# Edits to a minibinder against a DUF3168 domain-containing protein

The target was the DUF3168 domain-containing protein of Moraxella bovis.

Target sequence: MDNYFGVGLALTDLLKTLQHQGEPLFRRVDFLQSLNDVSEQRQITPACYVVYRGDTVGDTAGRGERVKVSQRYSVIIAISHSASQINAYDSVQVAGEIIPFVLRQLQGVKVVPYASPLKRVGSDVAGFSNAFSYYPFTFSTDITI

Starting binder sequence: MDLLERLMAFFQERFNELFEEFKRAEEEGADEERLDELEKQMAAIARIIQEALLAYVDDGPEGLSRENIRRLARKYMSEEEYREFVRDLREVYQ

The two are predicted to dock like this:
């Protein structure tokens, strides 16, 4: 493992490959430190953001030459309220099409060979601003370091 | 139209009503308290949608049952919003 965030980078690349009706599903996919890094003035949607949410270190007291680490990543789907890149004034219907598709694509996927299959472990509550809705979904994966 | 599509259309209609009201209030210079209340109502709908879609992915159409949607509405909405929402929700399940 050459990069502690290699799962996050590969997950970002995977999300870029998703297609709907022969077109890229997301107009933008980024790996961010925080949603605060998003400029809503220039945001193009549907967008997807990968955000690292921290880790949990396994107990290897006394003998562990290696440590099991559970990493968490949020996949955040952003959709415009007023006019979507797909349809005007149908942001909820767009969410209903996109979210189940993305969740099914990610559940149980080995994003890299050295990490366990992704497991959905929860979600933060949906975020909301004047112009956009943000639907976060959190996945866990285990790596050994 | 299947249940997921009908339910999303119902949520969309409710969301659009609030969004139009928010835009109108904003243009008219409504105070911060009114705008904040409208934002909270739209956020509640988004959170209900999020959890409904999770239940759909996990349990299929059963995750979208009338009872589960009522439970989610009670979780995120005020008493007044909840009563109106549940009354209107019946149309989705006829």
């Amino acid at each position: 493992m050459d990069n502690y965030f290699g799962v996050g980078l590969a997950l970002t690349d995977l999300l870029k490959t998703l297609q709907h009706q022969g077109e890229p599903l997301f107009r933008r996919v980024d790996f961010l430190q925080s949603l605060n890094d998003v400029s809503e003035q220039r945001q193009i949607t549907p967008a997807c953001y990968v955000v690292y949410r921290g880790d949990t270190v396994g107990d290897t007291a006394g003998r562990g030459e290696r440590v099991k680490v559970s990493q968490r990543y949020s996949v955040i789907i952003a959709i415009s309220h007023s006019a979507s890149q797909i349809n005007a004034y149908d942001s909820v219907q767009v969410a209903g099409e996109i979210i189940p598709f993305v969740l099914r694509q990610l559940q149980g996927v080995k994003v890299v060979p050295y990490a366990s299959p992704l497991k959905r472990v929860g979600s933060d509550v949906a975020g909301f601003s004047n112009a956009f809705s943000y639907y976060p979904f959190t996945f866990s994966t285990d790596i050994t370091i | 139209m299947d249940l997921l599509e009908r339910l999303m259309a119902f949520f969309q209609e409710r969301f659009n009503e609030l969004f139009e009201e928010f835009k109108r209030a904003e243009e008219e210079g409504a105070d911060e308290e009114r705008l904040d209340e409208l934002e909270k109502q739209m956020a509640a709908i988004a959170r209900i949608i999020q959890e409904a879609l999770l239940a759909y992915v996990d349990d299929g159409p059963e995750g979208l049952s009338r009872e589960n949607i009522r439970r989610l509405a009670r979780k995120y909405m005020s008493e007044e919003e909840y009563r109106e929402f549940v009354r209107d929700l019946r149309e989705v399940y006829q």

All structures and binding outcomes were computed predictions, not measurements.

## The face against target residues 124 to 128

The first mutant was F15I/R47Y/Q50I. In the binder's first helix, Phe15 had touched target His81, Val92 and Phe128. In the second, Arg47 had hydrogen-bonded to the target backbone at Ala126, and Gln50 at Asp124, Ala126 and Pro136. The predicted effect on affinity was detrimental. Ile15 made no steady contact, while Tyr47 and Ile50 touched the target without those bonds. Lost packing and unpaired backbone groups may both have contributed.

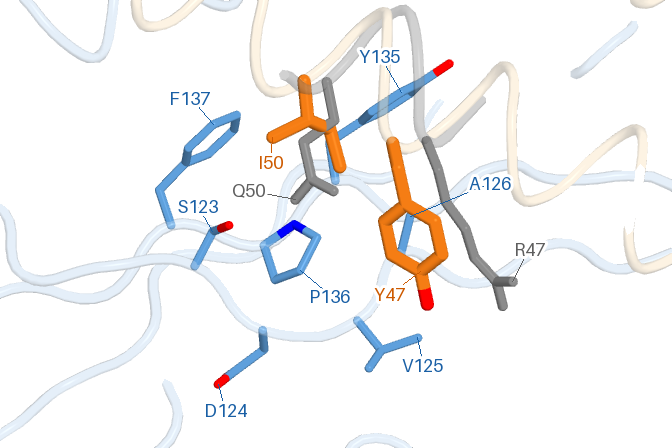
Q50I and R47Y near target Asp124, Val125, Ala126 and Pro136, with old side chains gray, new ones orange and target residues blue. Each close-up shows one of several predicted models, with close polar atoms joined by dashes; the discussion ignores those that don't recur across predictions.

M42L altered a second-helix methionine that lay against target Phe128. When this edit was put into the binder, predicted affinity rose, and the mutant became the parent sequence. Leu42 kept the same partner, and binder Leu53 gained a contact with target Ala95. Leucine, being less flexible, may have covered the aromatic ring at a smaller entropic cost.

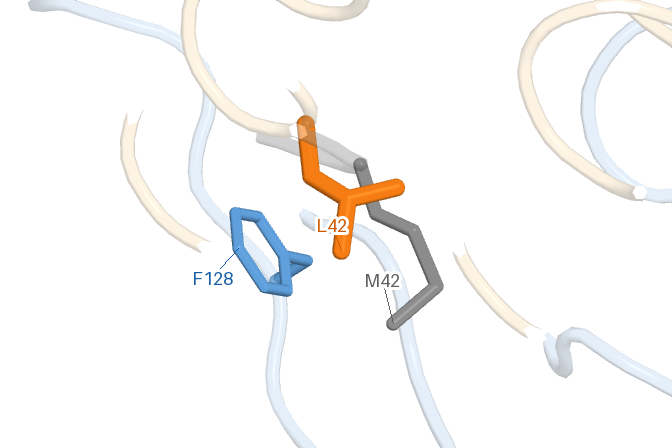
M42L beside target Phe128.

## The central polar and hydrophobic contacts

In M8E/E20D/Q50R, binder Met8 had rested on target Val92 and Gly96, Glu20 had bonded to target Tyr89, and Gln50 had held target Ser123 and nearby backbone. With these edits applied, predicted binding went down sharply. No reliable bound arrangement emerged, so new contacts could not be assigned. Placing charges at the closely fitted positions 8 and 50 was a plausible cause.

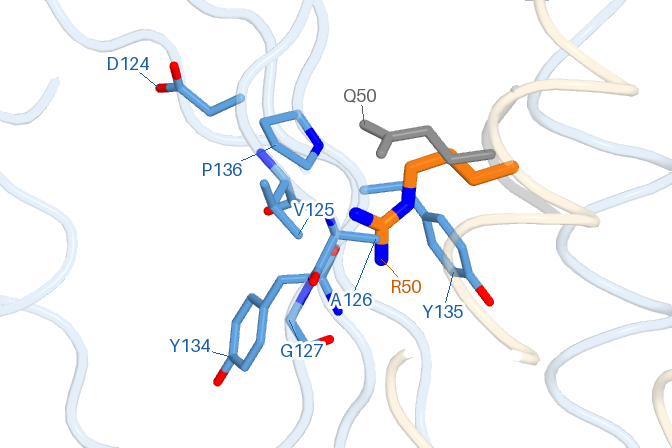
Q50R laid onto the pose of the parent sequence, near target Asp124, Ala126 and Pro136.

Q12H/Q50Y/D58Y replaced binder Gln12, which bonded to the target backbone at Tyr89 and Ser91 to Gln93, along with the backbone-binding Gln50 and Asp58, the salt-bridge partner of target Arg120. The expected effect on affinity was severely detrimental. The new rings all touched the target, but of these polar links only that from position 50 to target Pro136 survived. Bulk apparently could not substitute for them: a glutamine amide both donates and accepts hydrogen bonds, in a geometry that rings reproduce poorly.

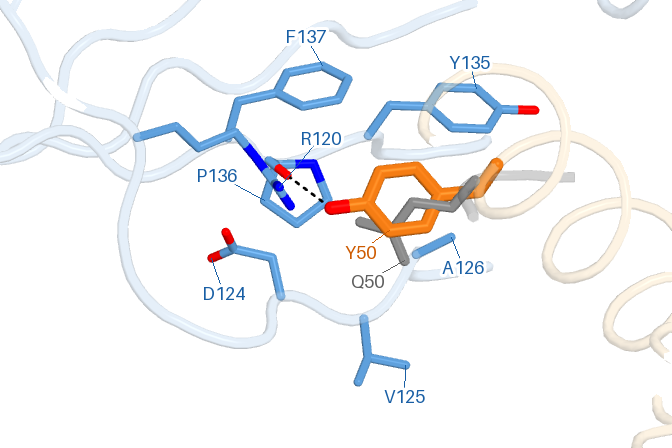
Q50Y among target Asp124, Ala126, Tyr135, Pro136 and Phe137.

Q12L/R47H/L53A removed the same Gln12 amide, together with binder Arg47, which touched target Val125, and Leu53, which covered target Ala95, Gly96 and Ile99. When these edits were introduced, modelled affinity fell steeply. His47 still met Val125, but the Leu12 side chain could form no hydrogen bonds, and Ala53 reached only Ile99. Binder Met8, Phe15 and Ile49 all lost target Val92, suggesting that the hydrophobic centre had loosened.

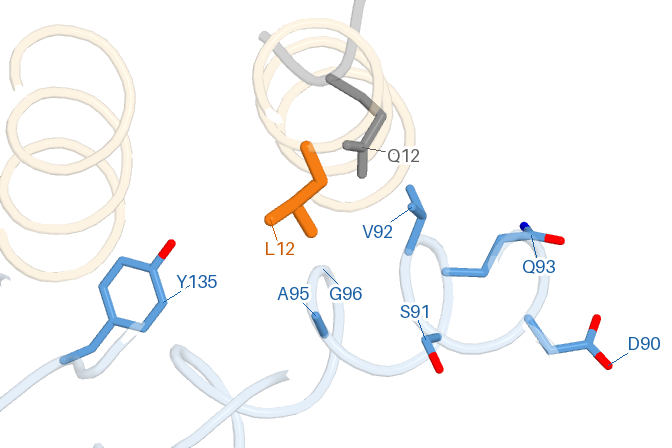
Q12L beside target Asp90 to Gln93 and Ala95.

L4I/M8R/L53E changed the binder residues around target Gly96, which Leu4 grazed and Met8 and Leu53 lay against. Once the edits were applied, computed binding dropped greatly, and the binder could not be placed with confidence. Charged groups pay heavily for leaving water, and this largely nonpolar patch probably offered Arg8 and Glu53 little in return.

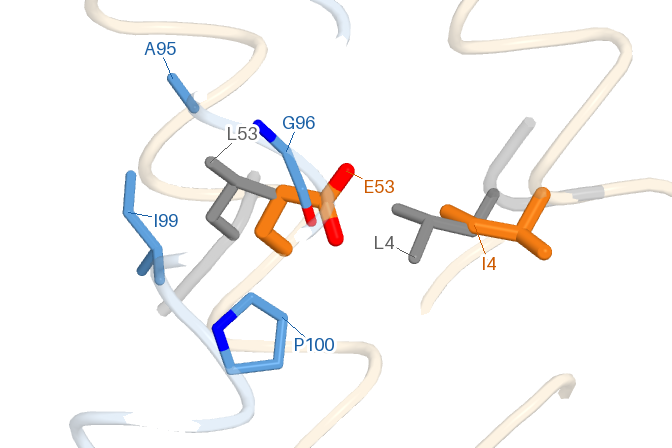
L53E and L4I near target Ala95, Gly96, Ile99 and Pro100.

L53R/L54S/D58E altered binder Leu53 on that patch, Leu54 against target Arg120 and Phe137, and Asp58 in its salt bridge. The predicted effect on affinity was strongly detrimental. Without a dependable model of the complex, the cause remained uncertain. Arginine probably suited the nonpolar site poorly, although the other edits may have added to the loss.

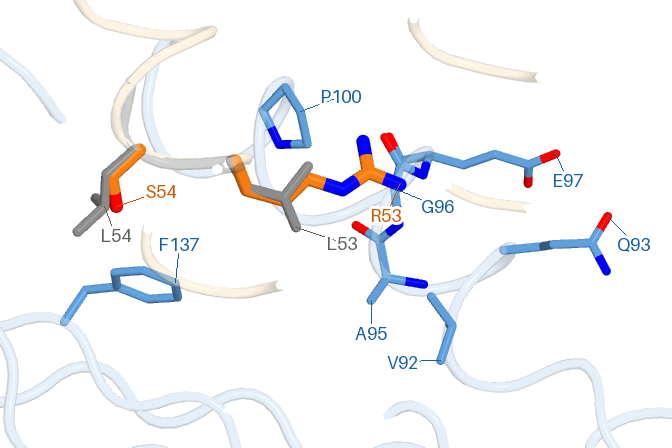
L53R and L54S laid onto the pose of the parent sequence, with target Ala95, Gly96, Pro100 and Phe137.

## Along the target helix and the Tyr89 loop

A9D replaced a first-helix alanine that only brushed target Gln93. When it was put into the binder, predicted affinity held, and the parent sequence was kept. Asp9 formed a hydrogen bond to Gln93, but a bond at the rim competes with water and probably yielded little net gain.

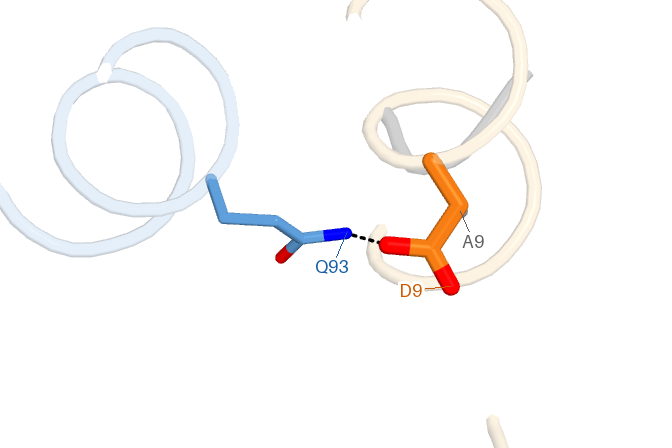
A9D beside target Gln93.

In L4H/A9R/K23Q, binder Leu4 and Ala9 had been in marginal contact with target Gly96 and Gln93, and Lys23 had bonded to target Tyr89. With these edits applied, modelled binding stayed flat, and none was retained. His4 gained a bond to the Gly96 backbone, while Arg9 and Gln23 only skimmed the target. These positions seemed tolerant, although gains and losses could have cancelled.

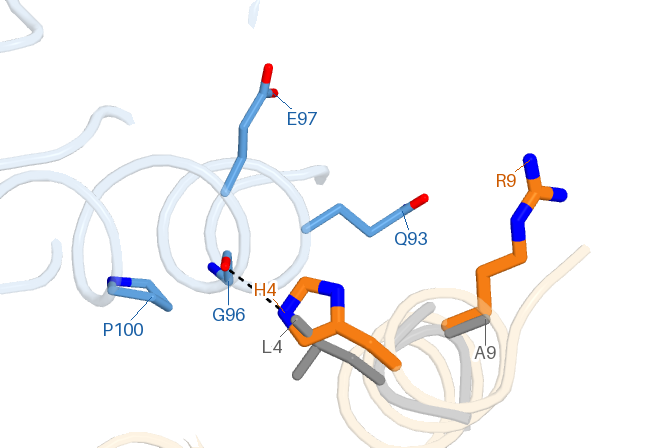
L4H and A9R near target Gln93, Gly96, Glu97 and Pro100.

I49M changed a second-helix isoleucine seated on target Val92. Its computed effect on affinity was severely detrimental. Met49 lay against target Tyr135 instead, binder Met8 lost Val92, and binder Leu53 lost target Ala95. Those secondary losses had been tolerated in the preceding mutant, so the likelier cause was local: branched isoleucine may have fitted against Val92 in a way that the longer methionine could not.

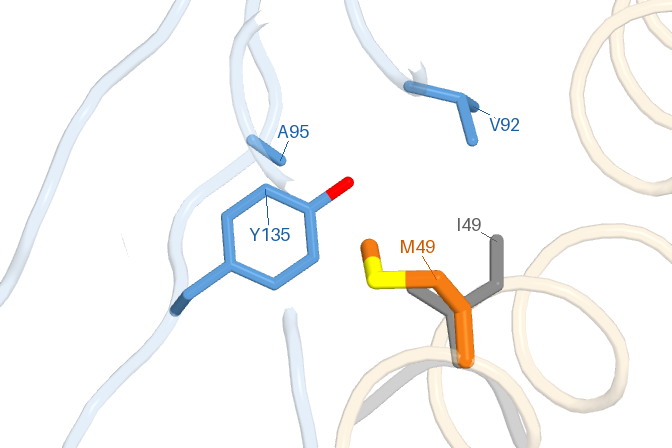
I49M with target Val92, Ala95 and Tyr135.

L53Q altered only the binder leucine covering target Ala95, Gly96 and Ile99. When it was introduced, predicted affinity fell sharply, and no trustworthy bound structure was obtained. Glutamine is close to leucine in size, which pointed to polarity as the problem. The earlier mutants carrying Ala53, Glu53 or Arg53 were likewise consistent with a need for a sizeable hydrophobic side chain.

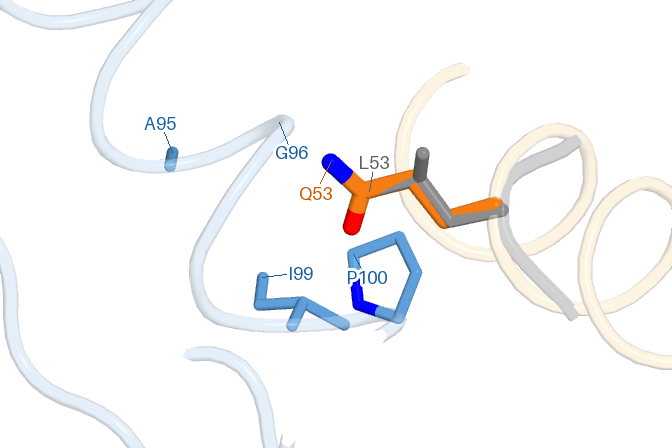
L53Q facing target Ala95, Gly96, Ile99 and Pro100.

K23N shortened the first-helix residue that hydrogen-bonded to target Tyr89. With this edit applied, expected binding stayed level, and the parent sequence stood. Asn23 had no persistent partner on the target, suggesting that the flexible lysine's bond had been worth little.

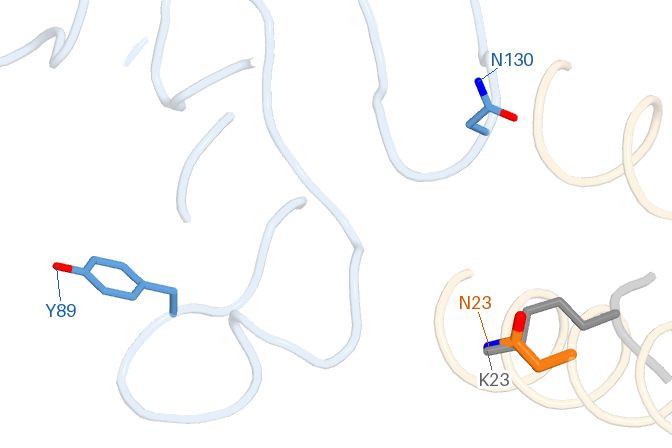
K23N near target Tyr89 and Asn130.

## Around target Phe128 and Arg120

F19Y/A46L/L54E spanned both helices. Binder Phe19 had touched target His81, Tyr89 and Asn130, Ala46 had scarcely reached target Ala126 and Tyr135, and Leu54 had lain on target Arg120 and Phe137. The predicted effect on affinity was beneficial, and all three edits joined M42L in the parent sequence. Tyr19 now met target His81 and Phe128, Leu46 reached target Phe128, Ser133 and Tyr135, and Glu54 added a salt bridge to Arg120 while preserving the old packing. Fuller coverage of the aromatic rings and a complementary charge were both plausible contributors, but their shares could not be separated.

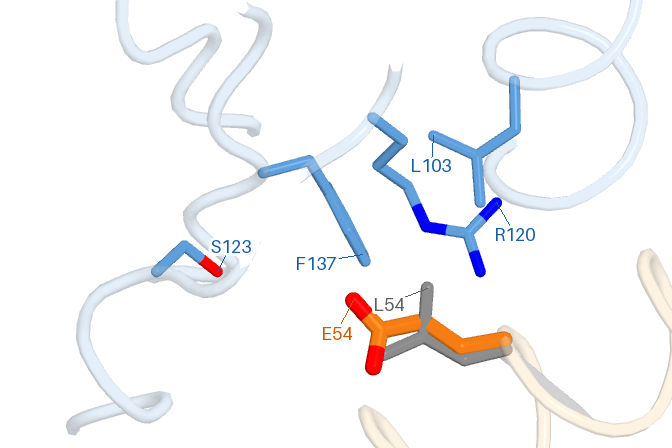
L54E among target Leu103, Arg120, Ser123 and Phe137.

F15I/Y56M/D58G replaced binder Phe15, which touched target His81, Val92 and Phe128, Tyr56, which rested on target Pro100, and Asp58, which paired with target Arg120. When these edits were put into the binder, modelled affinity fell. Met56 kept Pro100, but Ile15 no longer reached Phe128, and Gly58 could form no salt bridge. Either loss might have mattered, as might glycine's low helix propensity. Both mutants containing F15I fared worse, though neither isolated it.

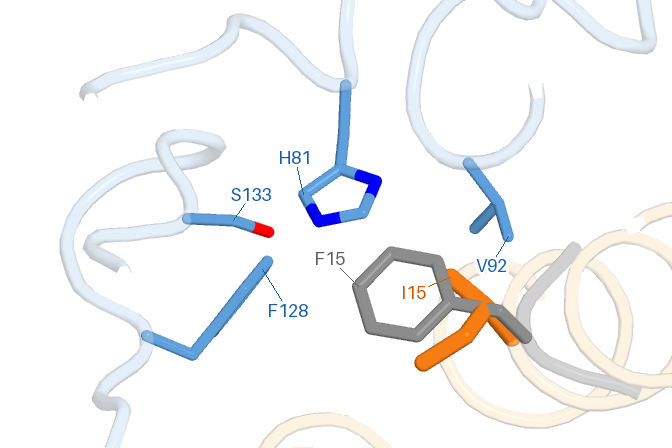
F15I with target His81, Val92, Phe128 and Ser133.

## Contacts with target Val92, Phe137 and Tyr135

F11Y added a hydroxyl to a first-helix ring in glancing contact with target Val92. With it applied, predicted binding stayed flat, and the edit was not kept. Tyr11 remained just as marginal, its hydroxyl apparently finding no partner on the target.

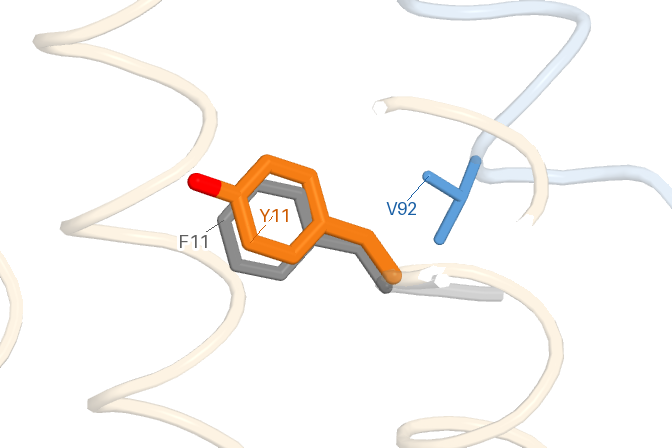
F11Y near target Val92.

E54V removed the binder glutamate that lay on target Phe137 and paired with target Arg120. Essentially no effect on affinity was expected, and the parent sequence retained Glu54. Val54 kept only the Phe137 contact. The salt bridge from this position therefore seemed dispensable, perhaps because binder Asp58 already engaged the same arginine.

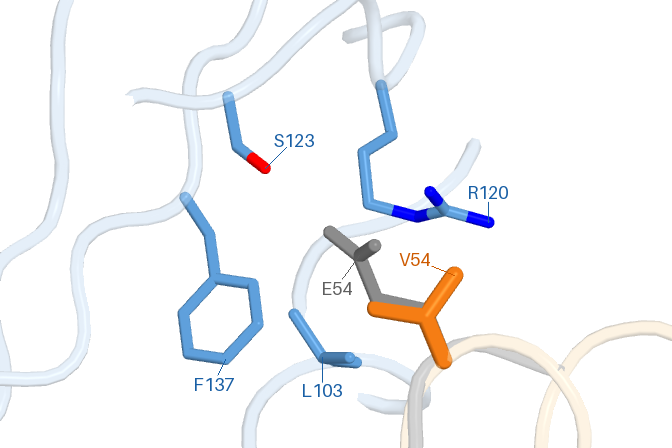
E54V near target Arg120 and Phe137.

L46V trimmed the binder leucine touching target Phe128, Ser133 and Tyr135. When it was introduced, computed affinity held, leaving the parent sequence unchanged. Val46 lost Phe128 but kept its other partners, and binder Glu26 gained a hydrogen bond to target Asn130. A smaller hydrophobic residue appeared sufficient, possibly helped by that new bond.

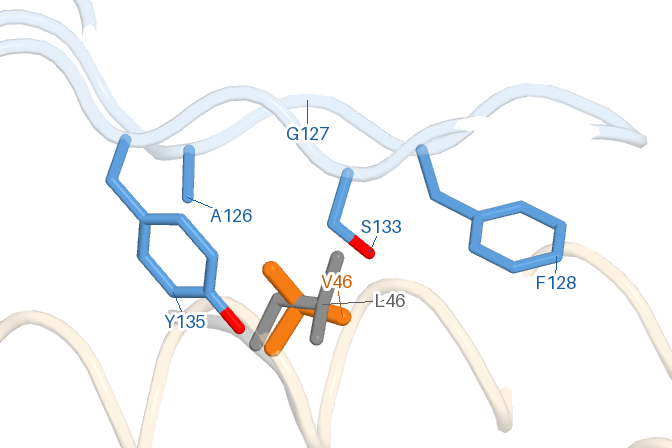
L46V among target Ala126, Phe128, Ser133 and Tyr135.

## The interface as a whole

The best design carried F19Y/M42L/A46L/L54E. Its interface was modelled with confidence, and it was predicted to bind better than the starting design.

Final binder sequence: MDLLERLMAFFQERFNELYEEFKRAEEEGADEERLDELEKQLAAILRIIQEALEAYVDDGPEGLSRENIRRLARKYMSEEEYREFVRDLREVYQ

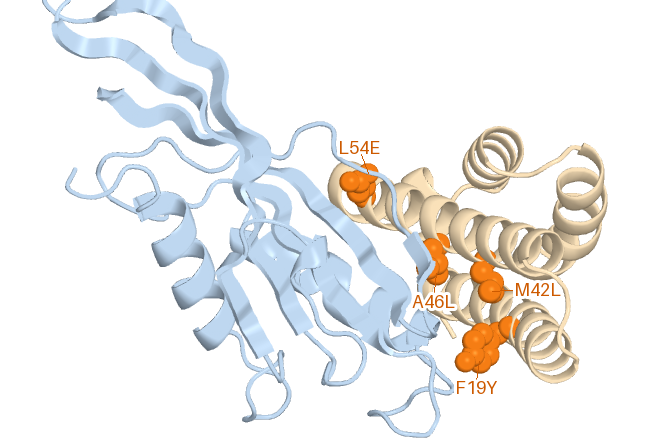
The final complex, with the target pale blue, the binder pale orange and the side chains changed by F19Y/M42L/A46L/L54E as orange spheres.

The predictions favored a closely fitted hydrophobic centre against the target helix from Val92 to Ile99. The clearest evidence, from single edits, supported binder Ile49 and Leu53, and combined edits suggested keeping Met8 nonpolar. Beside this centre, the models favored glutamines at binder positions 12 and 50 to hydrogen-bond with the target backbone, although neither was edited alone.

Around target Phe128, the preferred binder had leucine at 42, aromatic residues at 15 and 19, and leucine or valine at 46. Target Arg120 was paired with binder Asp58, while position 54 accepted glutamate or valine against target Phe137. Binder positions 4, 9, 11 and 23 tolerated change, and new hydrogen bonds at the rim brought no evident gain. The predictions argued against polarity at 53 and methionine at 49 and, less directly, against charge at 8, a small residue at 53, and removal of the Gln12 and Gln50 amides, the Phe15 ring or the Asp58 carboxylate.